Side-chain changes in an antibody Fv modelled against an ABM domain protein

The target, an ABM domain-containing protein from a Rhodobiaceae bacterium: MSQLVKGERIMAFTFIARMKIHPEKRDTFVEACQELEKATLENEEGCLYYKFYKLRDENSYAVIESFENEELDEAHQQTQHFKDIVPKLMECLDGTYVREFLDPLDS

The starting Fv: VH: EVQLVESGGGLVQPGGSLRLSCAASEFTISDYAMSWVRQAPGKGLEWVSVIRRDGITLYADSVKGRFTISRDNSKNTLYLQMNSLRAEDTGVYYCARIRHYAFDYWGQGTLVTVSS VL: DIQMTQSPSSLSASVGDRVTITCQASQDLYGRANWYQQKPGKAPKLLIFDLVQLQTGVPSRFSASGSGTDFTFTISSLQPEDIATYYCHQIRGFISTFGQGTRLEIK

This is the structural model for those sequences.
Amino acid sequence: MSQLVKGERIMAFTFIARMKIHPEKRDTFVEACQELEKATLENEEGCLYYKFYKLRDENSYAVIESFENEELDEAHQQTQHFKDIVPKLMECLDGTYVREFLDPLDS
Amino acid sequence: EVQLVESGGGLVQPGGSLRLSCAASEFTISDYAMSWVRQAPGKGLEWVSVIRRDGITLYADSVKGRFTISRDNSKNTLYLQMNSLRAEDTGVYYCARIRHYAFDYWGQGTLVTVSS
Amino acid sequence: DIQMTQSPSSLSASVGDRVTITCQASQDLYGRANWYQQKPGKAPKLLIFDLVQLQTGVPSRFSASGSGTDFTFTISSLQPEDIATYYCHQIRGFISTFGQGTRLEIK
Repeated sequence: MSQLVKGERIMAFTFIARMKIHPEKRDTFVEACQELEKATLENEEGCLYYKFYKLRDENSYAVIESFENEELDEAHQQTQHFKDIVPKLMECLDGTYVREFLDPLDS
Repeated sequence: EVQLVESGGGLVQPGGSLRLSCAASEFTISDYAMSWVRQAPGKGLEWVSVIRRDGITLYADSVKGRFTISRDNSKNTLYLQMNSLRAEDTGVYYCARIRHYAFDYWGQGTLVTVSS
Repeated sequence: DIQMTQSPSSLSASVGDRVTITCQASQDLYGRANWYQQKPGKAPKLLIFDLVQLQTGVPSRFSASGSGTDFTFTISSLQPEDIATYYCHQIRGFISTFGQGTRLEIK
């Protein structure tokens, strides 16, 4: 029998977001991403996955994020580490990033 | 297709009470945060309340202490208990589903009129 | 609370015109702004969510952009059926705020 944590149906909140950066800010961006990855995984119990990736195109990156639910993703955005780190990350972006929300196949 | 159907609106005197219902179909109401939004005649949209998936409730200052949002998962229904009603509570009350940080589906609304 | 200041309050334009509506938030929304259309006597309908994303079934003449606190909604070529009131919206912390609305009329 599949295990249900806390007796609730799990409907993970998941997205991929893609970002282009200014090339001269690459080191600052990568450092901010690594800081955010570490802080999120160490401090947020409801985080299922949180990782930044290089994309094939030059100066292009992605993040994949997954939380147990949308409320925990909202809580993530209210953390001190998000508030401390994300402004530094956003300053590196060349344009806007676009999120693609990914629903579970059984939703 | 997803549907939300509000009911329970009507005419009530100031100080009175009313309970609104919002019946959901084609989705499980406990899988989403759900909200009430109202609109006074000729006016814009005003958020009233939300019940989060985790059961936490939040209210606009204008209704805090007088309104209570709740849900009955066995009936797949959202509720708004409105007490101590005032004339400024008059308007159309919509229920709405929250998905991806937006109200993706709305009911057609139920009219509440608070008048002497 | 986050205030949303929308302008103009009303707008009159001809079929085929480009229409622009703006919204300013009192705090950074980190790209989470939404836009709704409401026709007289009807419920609001989601057009754009998460800053730039079209809801399923929404025509491509509708678009949006922005960053930080400043957001723009555009109809690239106005059609007769676009007569409605348009609202911007934010939902940080699951506490919603709407702009005051823009009533759009056809000349």

The Fv initially sits on an acidic helical patch (Glu70, Glu71, Asp73, Glu74), neighbouring strand residues (Phe13, Arg99, Phe101) and loop residues including Met11 and Asp103. Binder residues are marked HC (heavy chain) or LC (light chain), and unmarked residues are the target's. Numbering is sequential along each chain. All structures and binding effects are predictions from computer models, not measurements.

Round 1. LC Q53N shortens a CDR-L2 amide that hydrogen-bonds to the backbone of target Arg99. The change renders the binder stickier in the model and enters the working design. LC Asn53 keeps the bond, while LC Tyr30 gains contacts with Met90 and target Arg99. Polar links to Met11, Glu74 and Asp103 disappear, so any benefit may come from a small reseating of the Fv.

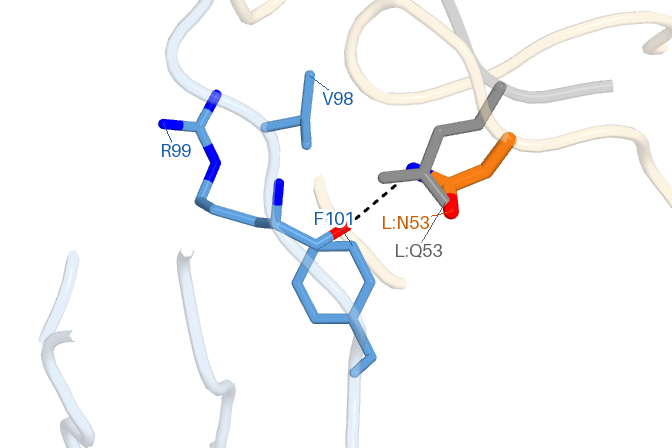
LC Q53N beside target Val98, Arg99 and Phe101, with the old side chain gray, the new one orange and target residues blue. Dashes in these pictures mark polar contacts in a single prediction; a bond that most other predictions lack is treated as absent in the text.

Round 2. HC D31N+LC Y30N replaces a CDR-H1 aspartate lying against Met11 and a CDR-L1 tyrosine resting on Val86 and Met90. Following these changes, predicted binding is about as strong as before, and neither is kept. HC Asn31 only grazes Glu8 and Arg9. LC Asn30 retains the backbone bond to target Arg99 and takes over a hydrogen bond to Gln77 from LC Arg32, possibly offsetting the lost packing.

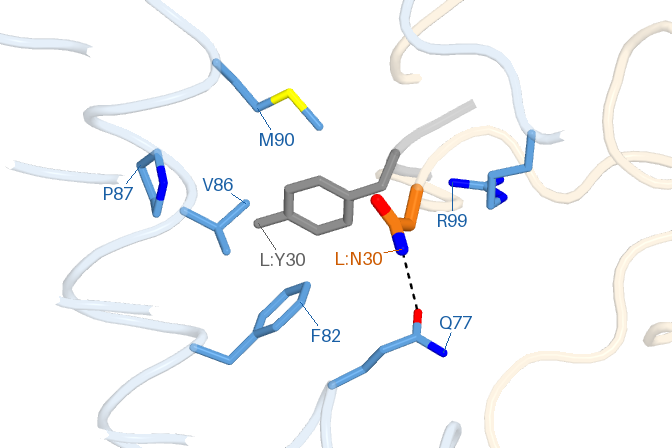
LC Y30N near target Gln77, Val86, Met90 and Arg99.

Round 3. LC Y30T alone removes the same ring from Val86 and Met90. Against the working design it is computed to be equivalent, so the tyrosine stays. The threonine makes little contact, and LC Arg32 switches its salt bridge from Asp73 to Glu74. The ring appears dispensable here.

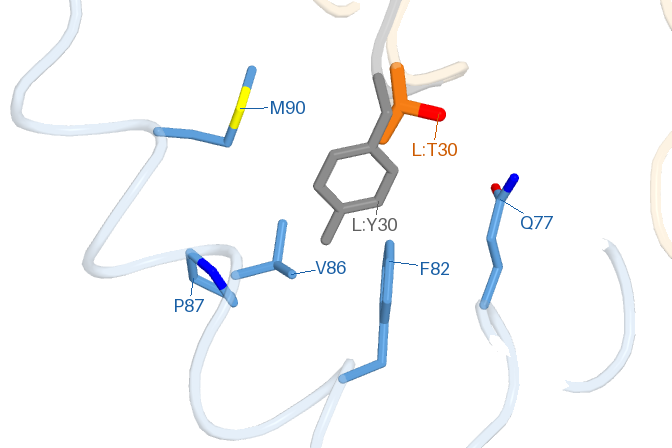
LC Y30T near target Gln77, Val86 and Met90.

Round 4. In HC Y101A+LC R32K, the CDR-H3 tyrosine had packed against Phe13, Glu70, Asp73 and Glu74 and hydrogen-bonded to Asp73 and Gln77. The CDR-L1 arginine had paired with Asp73 and bonded to Gln77. The variant's predicted affinity comes out behind, and it is dropped. The alanine holds only a backbone bond to Glu70, and the lysine reaches Gln77 without bridging to Asp73. Either loss could be responsible.

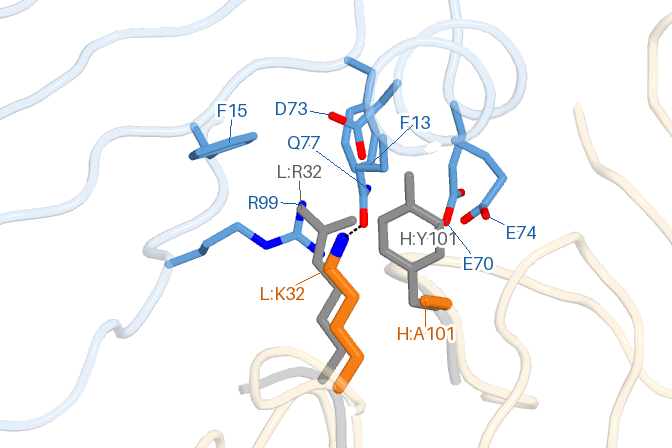
HC Y101A+LC R32K among target Phe13, Glu70, Asp73, Glu74 and Gln77.

Round 5. HC Y101N changes only that tyrosine, set between Phe13 and the acidic helix. Modelled binding deteriorates, and the tyrosine is retained. Like alanine, asparagine keeps just the backbone bond to Glu70. A short polar group probably can neither fill the space nor reach Asp73 and Gln77.

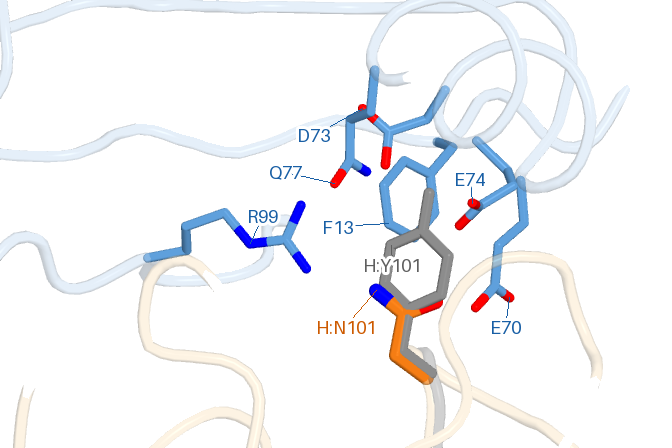
HC Y101N among target Phe13, Glu70, Asp73, Glu74 and Gln77.

Round 6. LC V52F enlarges a CDR-L2 residue resting on Val98. It leaves the binder less sticky in the model and is discarded. The ring adds contact with Thr96, but HC His100 loses its backbone bond to Glu70, and LC Tyr30 lets go of Met90 and target Arg99. The extra bulk may nudge the Fv out of register.

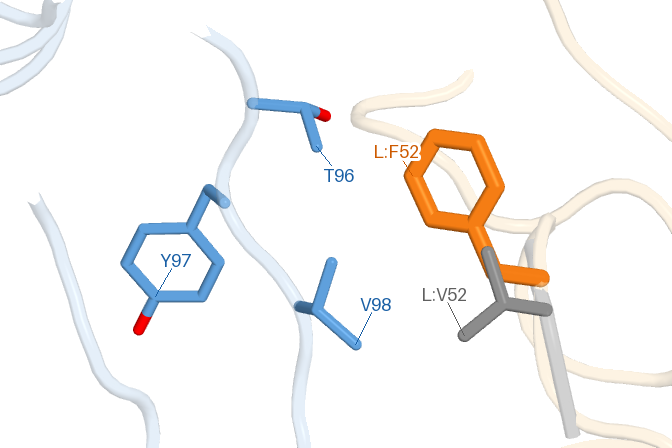
LC V52F beside target Thr96, Tyr97 and Val98.

Round 7. LC F94R replaces a CDR-L3 ring lying across Glu70, Glu71 and Glu74. After this change the binder is predicted to bind more strongly, and the arginine is carried forward. It forms salt bridges with Glu70 and Glu71, and HC Arg52 also pairs with Glu71, although two hydrogen bonds involving backbone atoms are lost. A long cation likely suits these carboxylates better than a neutral ring.

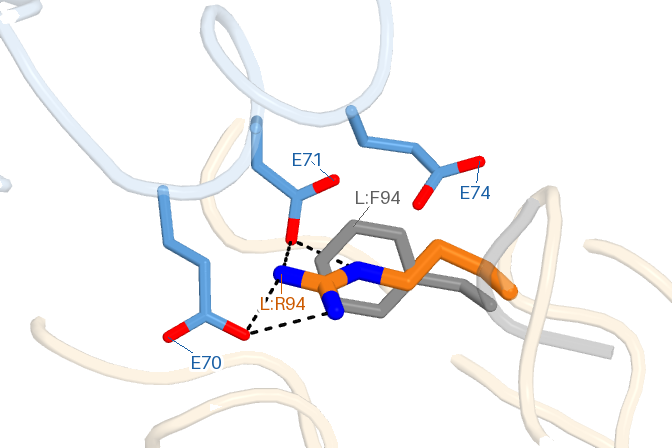
LC F94R facing target Glu70, Glu71 and Glu74.

Round 8. HC I29F alters a CDR-H1 residue with no stable target contact. The computed result is about equal to the working design, which stands. The phenylalanine also stays clear of the target, and a new contact between LC Tyr30 and Phe82 brings no evident benefit.

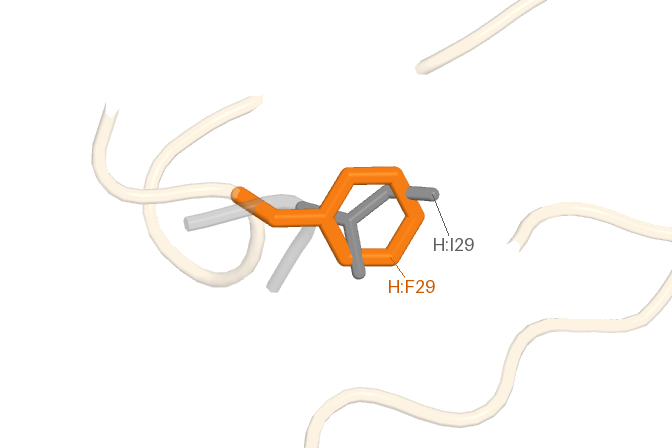
HC I29F, with no target residue near enough to draw.

Round 9. HC I98G removes a CDR-H3 side chain that only brushes Glu70. Predicted affinity falls far behind, and the isoleucine stays. Glycine makes no lasting contact, and both the HC Arg52 bridge to Glu71 and the LC Tyr30 contact with Met90 vanish. The isoleucine may brace the loop, which glycine would leave more flexible.

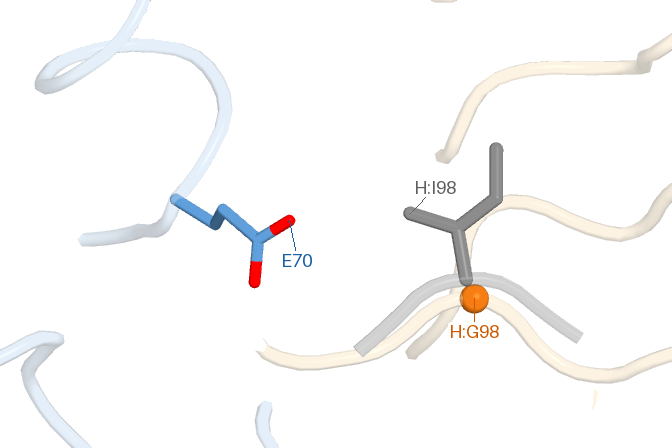
HC I98G near target Glu70.

Round 10. HC R52H+LC R92L replaces a CDR-H2 arginine paired with Glu71 and a CDR-L3 arginine at the fringe of Glu74 and Gln77. Modelled binding deteriorates sharply, and both changes are rejected. The histidine hydrogen-bonds to Glu71 without a salt bridge, and the leucine skims Gln77. LC Gly93 also releases Glu74, and LC Arg94 releases Glu70. Removing positive charge near the acidic helix is a plausible cause, though the changes' shares are unknown.

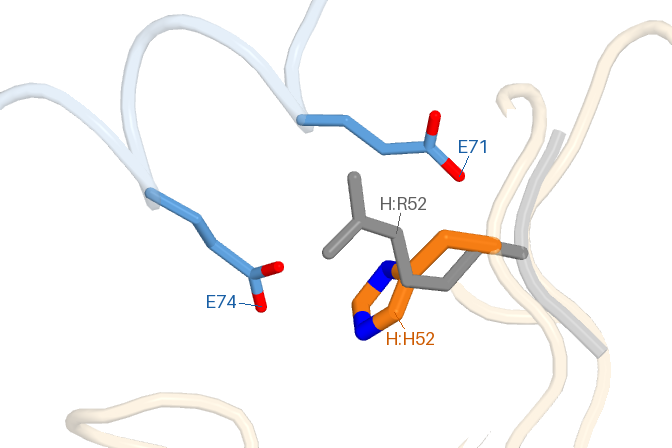
HC R52H near target Glu71 and Glu74.

Round 11. HC I56K puts a charge at a CDR-H2 position that has no persistent contact with the target. It makes the binder stickier in the model and joins the working design. The lysine forms no steady contact either, and the only gain is LC Arg94 packing against Glu74. Longer-range attraction to the acidic patch is possible, but the contacts hardly explain the result.

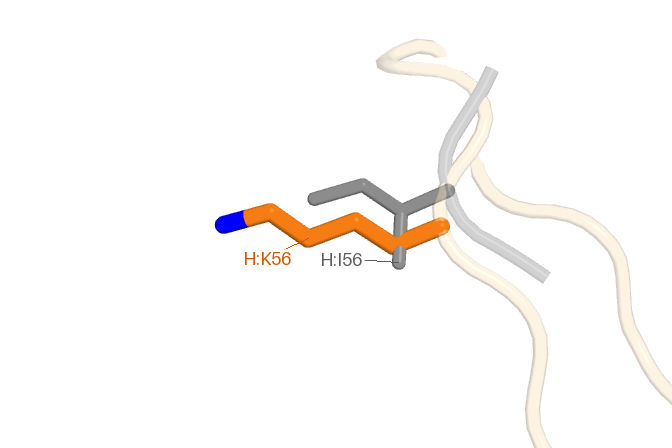
HC I56K, with no target residue in drawing range.

Round 12. HC I29F+LC G31I revisits the non-contacting heavy-chain position and replaces a CDR-L1 glycine that grazes target Arg99. With both changes, predicted binding is stronger, and both are kept. Neither new residue holds a target contact. Instead, HC Arg53 and HC Asp54 gain backbone bonds to Glu71, LC Arg32 leaves Asp73 and Gln77 for Tyr97, and LC Tyr30 loses its bond to target Arg99. The effect seems indirect. HC I29F was neutral in an earlier background, which points tentatively to LC G31I, but that change is not tested alone.

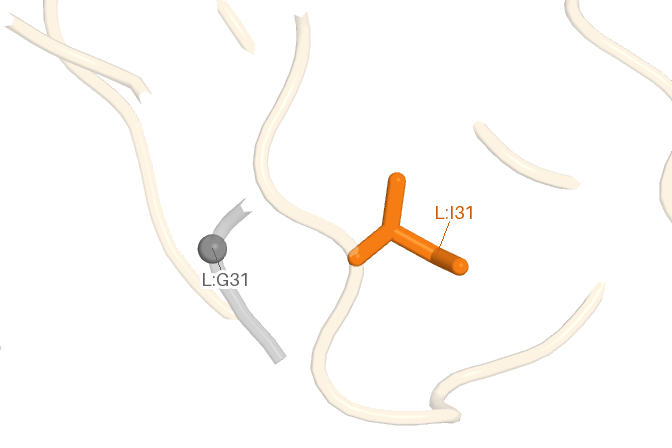
LC G31I, with the old binder overlaid on the new pose and no target residue close enough to draw.

Round 13. LC R32N shortens the arginine that now packs on Tyr97 and bonds to its backbone, close to the like charge of target Arg99. Relative to the working design, computed binding is weaker, so the arginine remains. Asparagine scarcely reaches Gln77 or target Arg99. LC Tyr30 and LC Ile31 pick up packing contacts, but HC Arg52 and HC Arg53 lose their polar links to Glu71. The long side chain's reach apparently outweighs any repulsion.

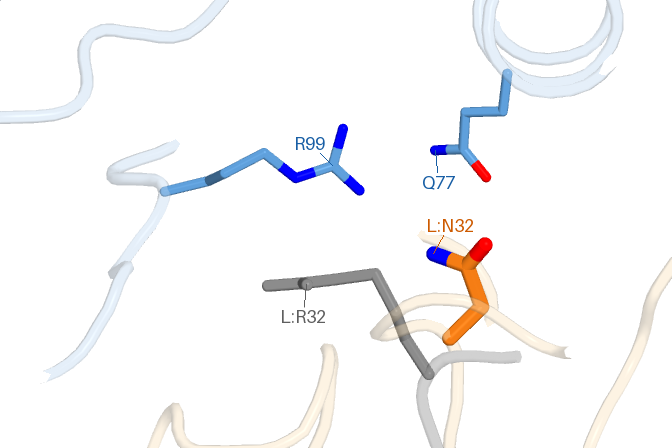
LC R32N near target Gln77 and Arg99, with the old binder overlaid on the new pose.

Round 14. HC A33F+HC Y101K enlarges a CDR-H1 alanine at the edge of Glu71 and replaces the tyrosine spanning Phe13 and the helix. Predicted affinity comes out far behind, and neither change is adopted. The phenylalanine packs on Glu71, from which HC Arg53 withdraws. The lysine only lies against Glu74, forming no salt bridge. Losing the tyrosine probably contributes, as in round 5, and crowding at Glu71 may add to the cost.

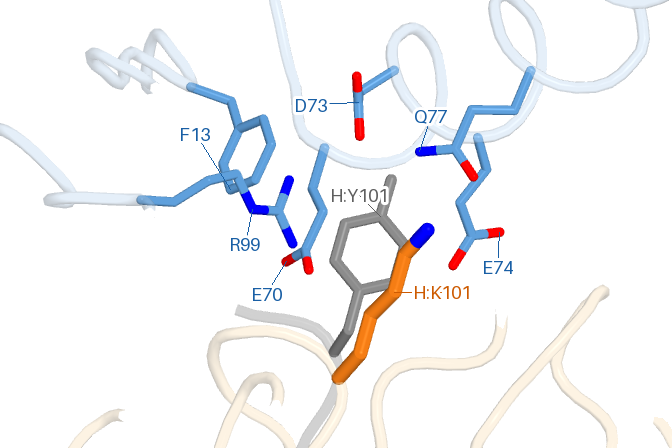
HC Y101K among target Phe13, Glu70, Asp73, Glu74 and Gln77.

Round 15. HC R99N neutralises the CDR-H3 arginine that forms a salt bridge with Asp103. Predicted binding deteriorates greatly, and the change is dropped. The model finds no reliable placement for the variant, so its contacts cannot be read. The charge pair may be an anchor that a short amide cannot replace.

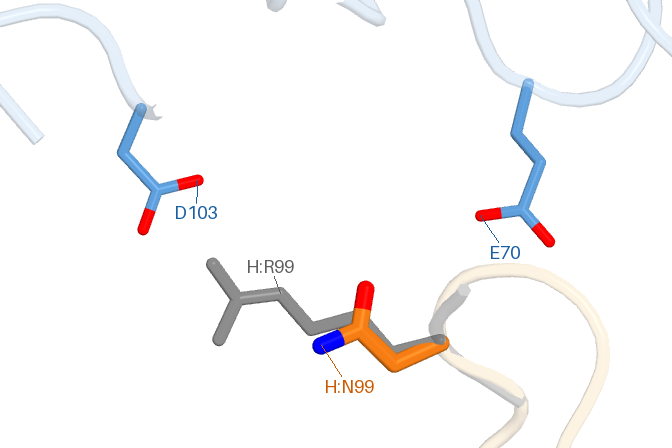
HC R99N near target Glu70 and Asp103, with the variant overlaid on the earlier design's pose.

Round 16. HC H100P+LC R94F replaces a CDR-H3 histidine that packs on Phe13 and Phe101 and bonds to Glu70 through its backbone, along with the CDR-L3 arginine paired with Glu70. The pair renders the binder far less sticky in the model and is discarded. Again no dependable pose emerges. Proline lacks a backbone NH to donate, and the phenylalanine reverses round 7, so both may contribute.

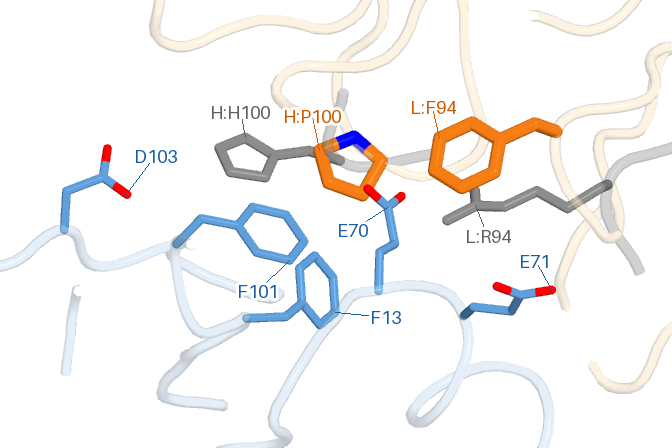
HC H100P+LC R94F near target Phe13, Glu70, Glu71 and Phe101.

The best design is that of round 12, carrying HC I29F+HC I56K+LC G31I+LC Q53N+LC F94R. It is predicted to bind far better than the starting Fv, with a confidently modelled interface.

Its sequence: VH: EVQLVESGGGLVQPGGSLRLSCAASEFTFSDYAMSWVRQAPGKGLEWVSVIRRDGKTLYADSVKGRFTISRDNSKNTLYLQMNSLRAEDTGVYYCARIRHYAFDYWGQGTLVTVSS VL: DIQMTQSPSSLSASVGDRVTITCQASQDLYIRANWYQQKPGKAPKLLIFDLVNLQTGVPSRFSASGSGTDFTFTISSLQPEDIATYYCHQIRGRISTFGQGTRLEIK

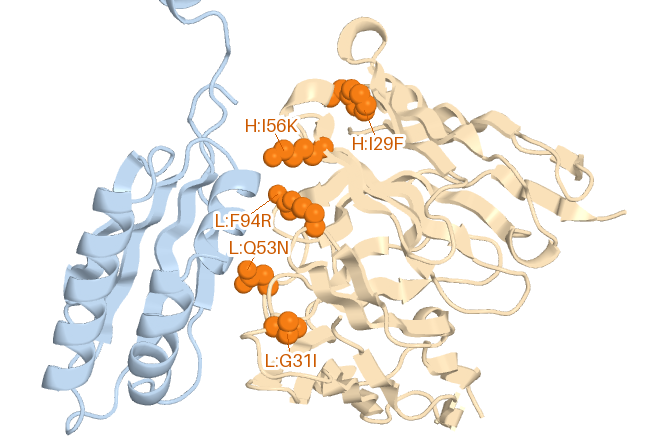
The final complex, with the target pale blue, the binder pale orange and side chains that differ from the start as orange spheres.

Against this target, the predictions favor long positive side chains facing exposed carboxylates: LC Arg94 at Glu70, HC Arg99 at Asp103 and, less directly tested, HC Arg52 at Glu71. Between Phe13 and the helix they favor HC Tyr101, which combines ring packing with hydrogen bonds to Asp73 and Gln77. HC His100, LC Phe49 and LC Asp50 cover Phe101, with the aspartate also pairing with target Arg99, though none is tested alone. Along that strand, a short amide suits LC position 53, and a long arginine at LC position 32 reaches Tyr97.

Residues with little direct contact also count: the models prefer HC Ile98, HC Lys56 and the pairing of HC Phe29 with LC Ile31, whereas LC position 30 tolerates smaller polar residues. They disfavor shrinking HC Tyr101, glycine at HC position 98, aromatic bulk at LC position 52, and removing the arginines that meet the target's acidic groups.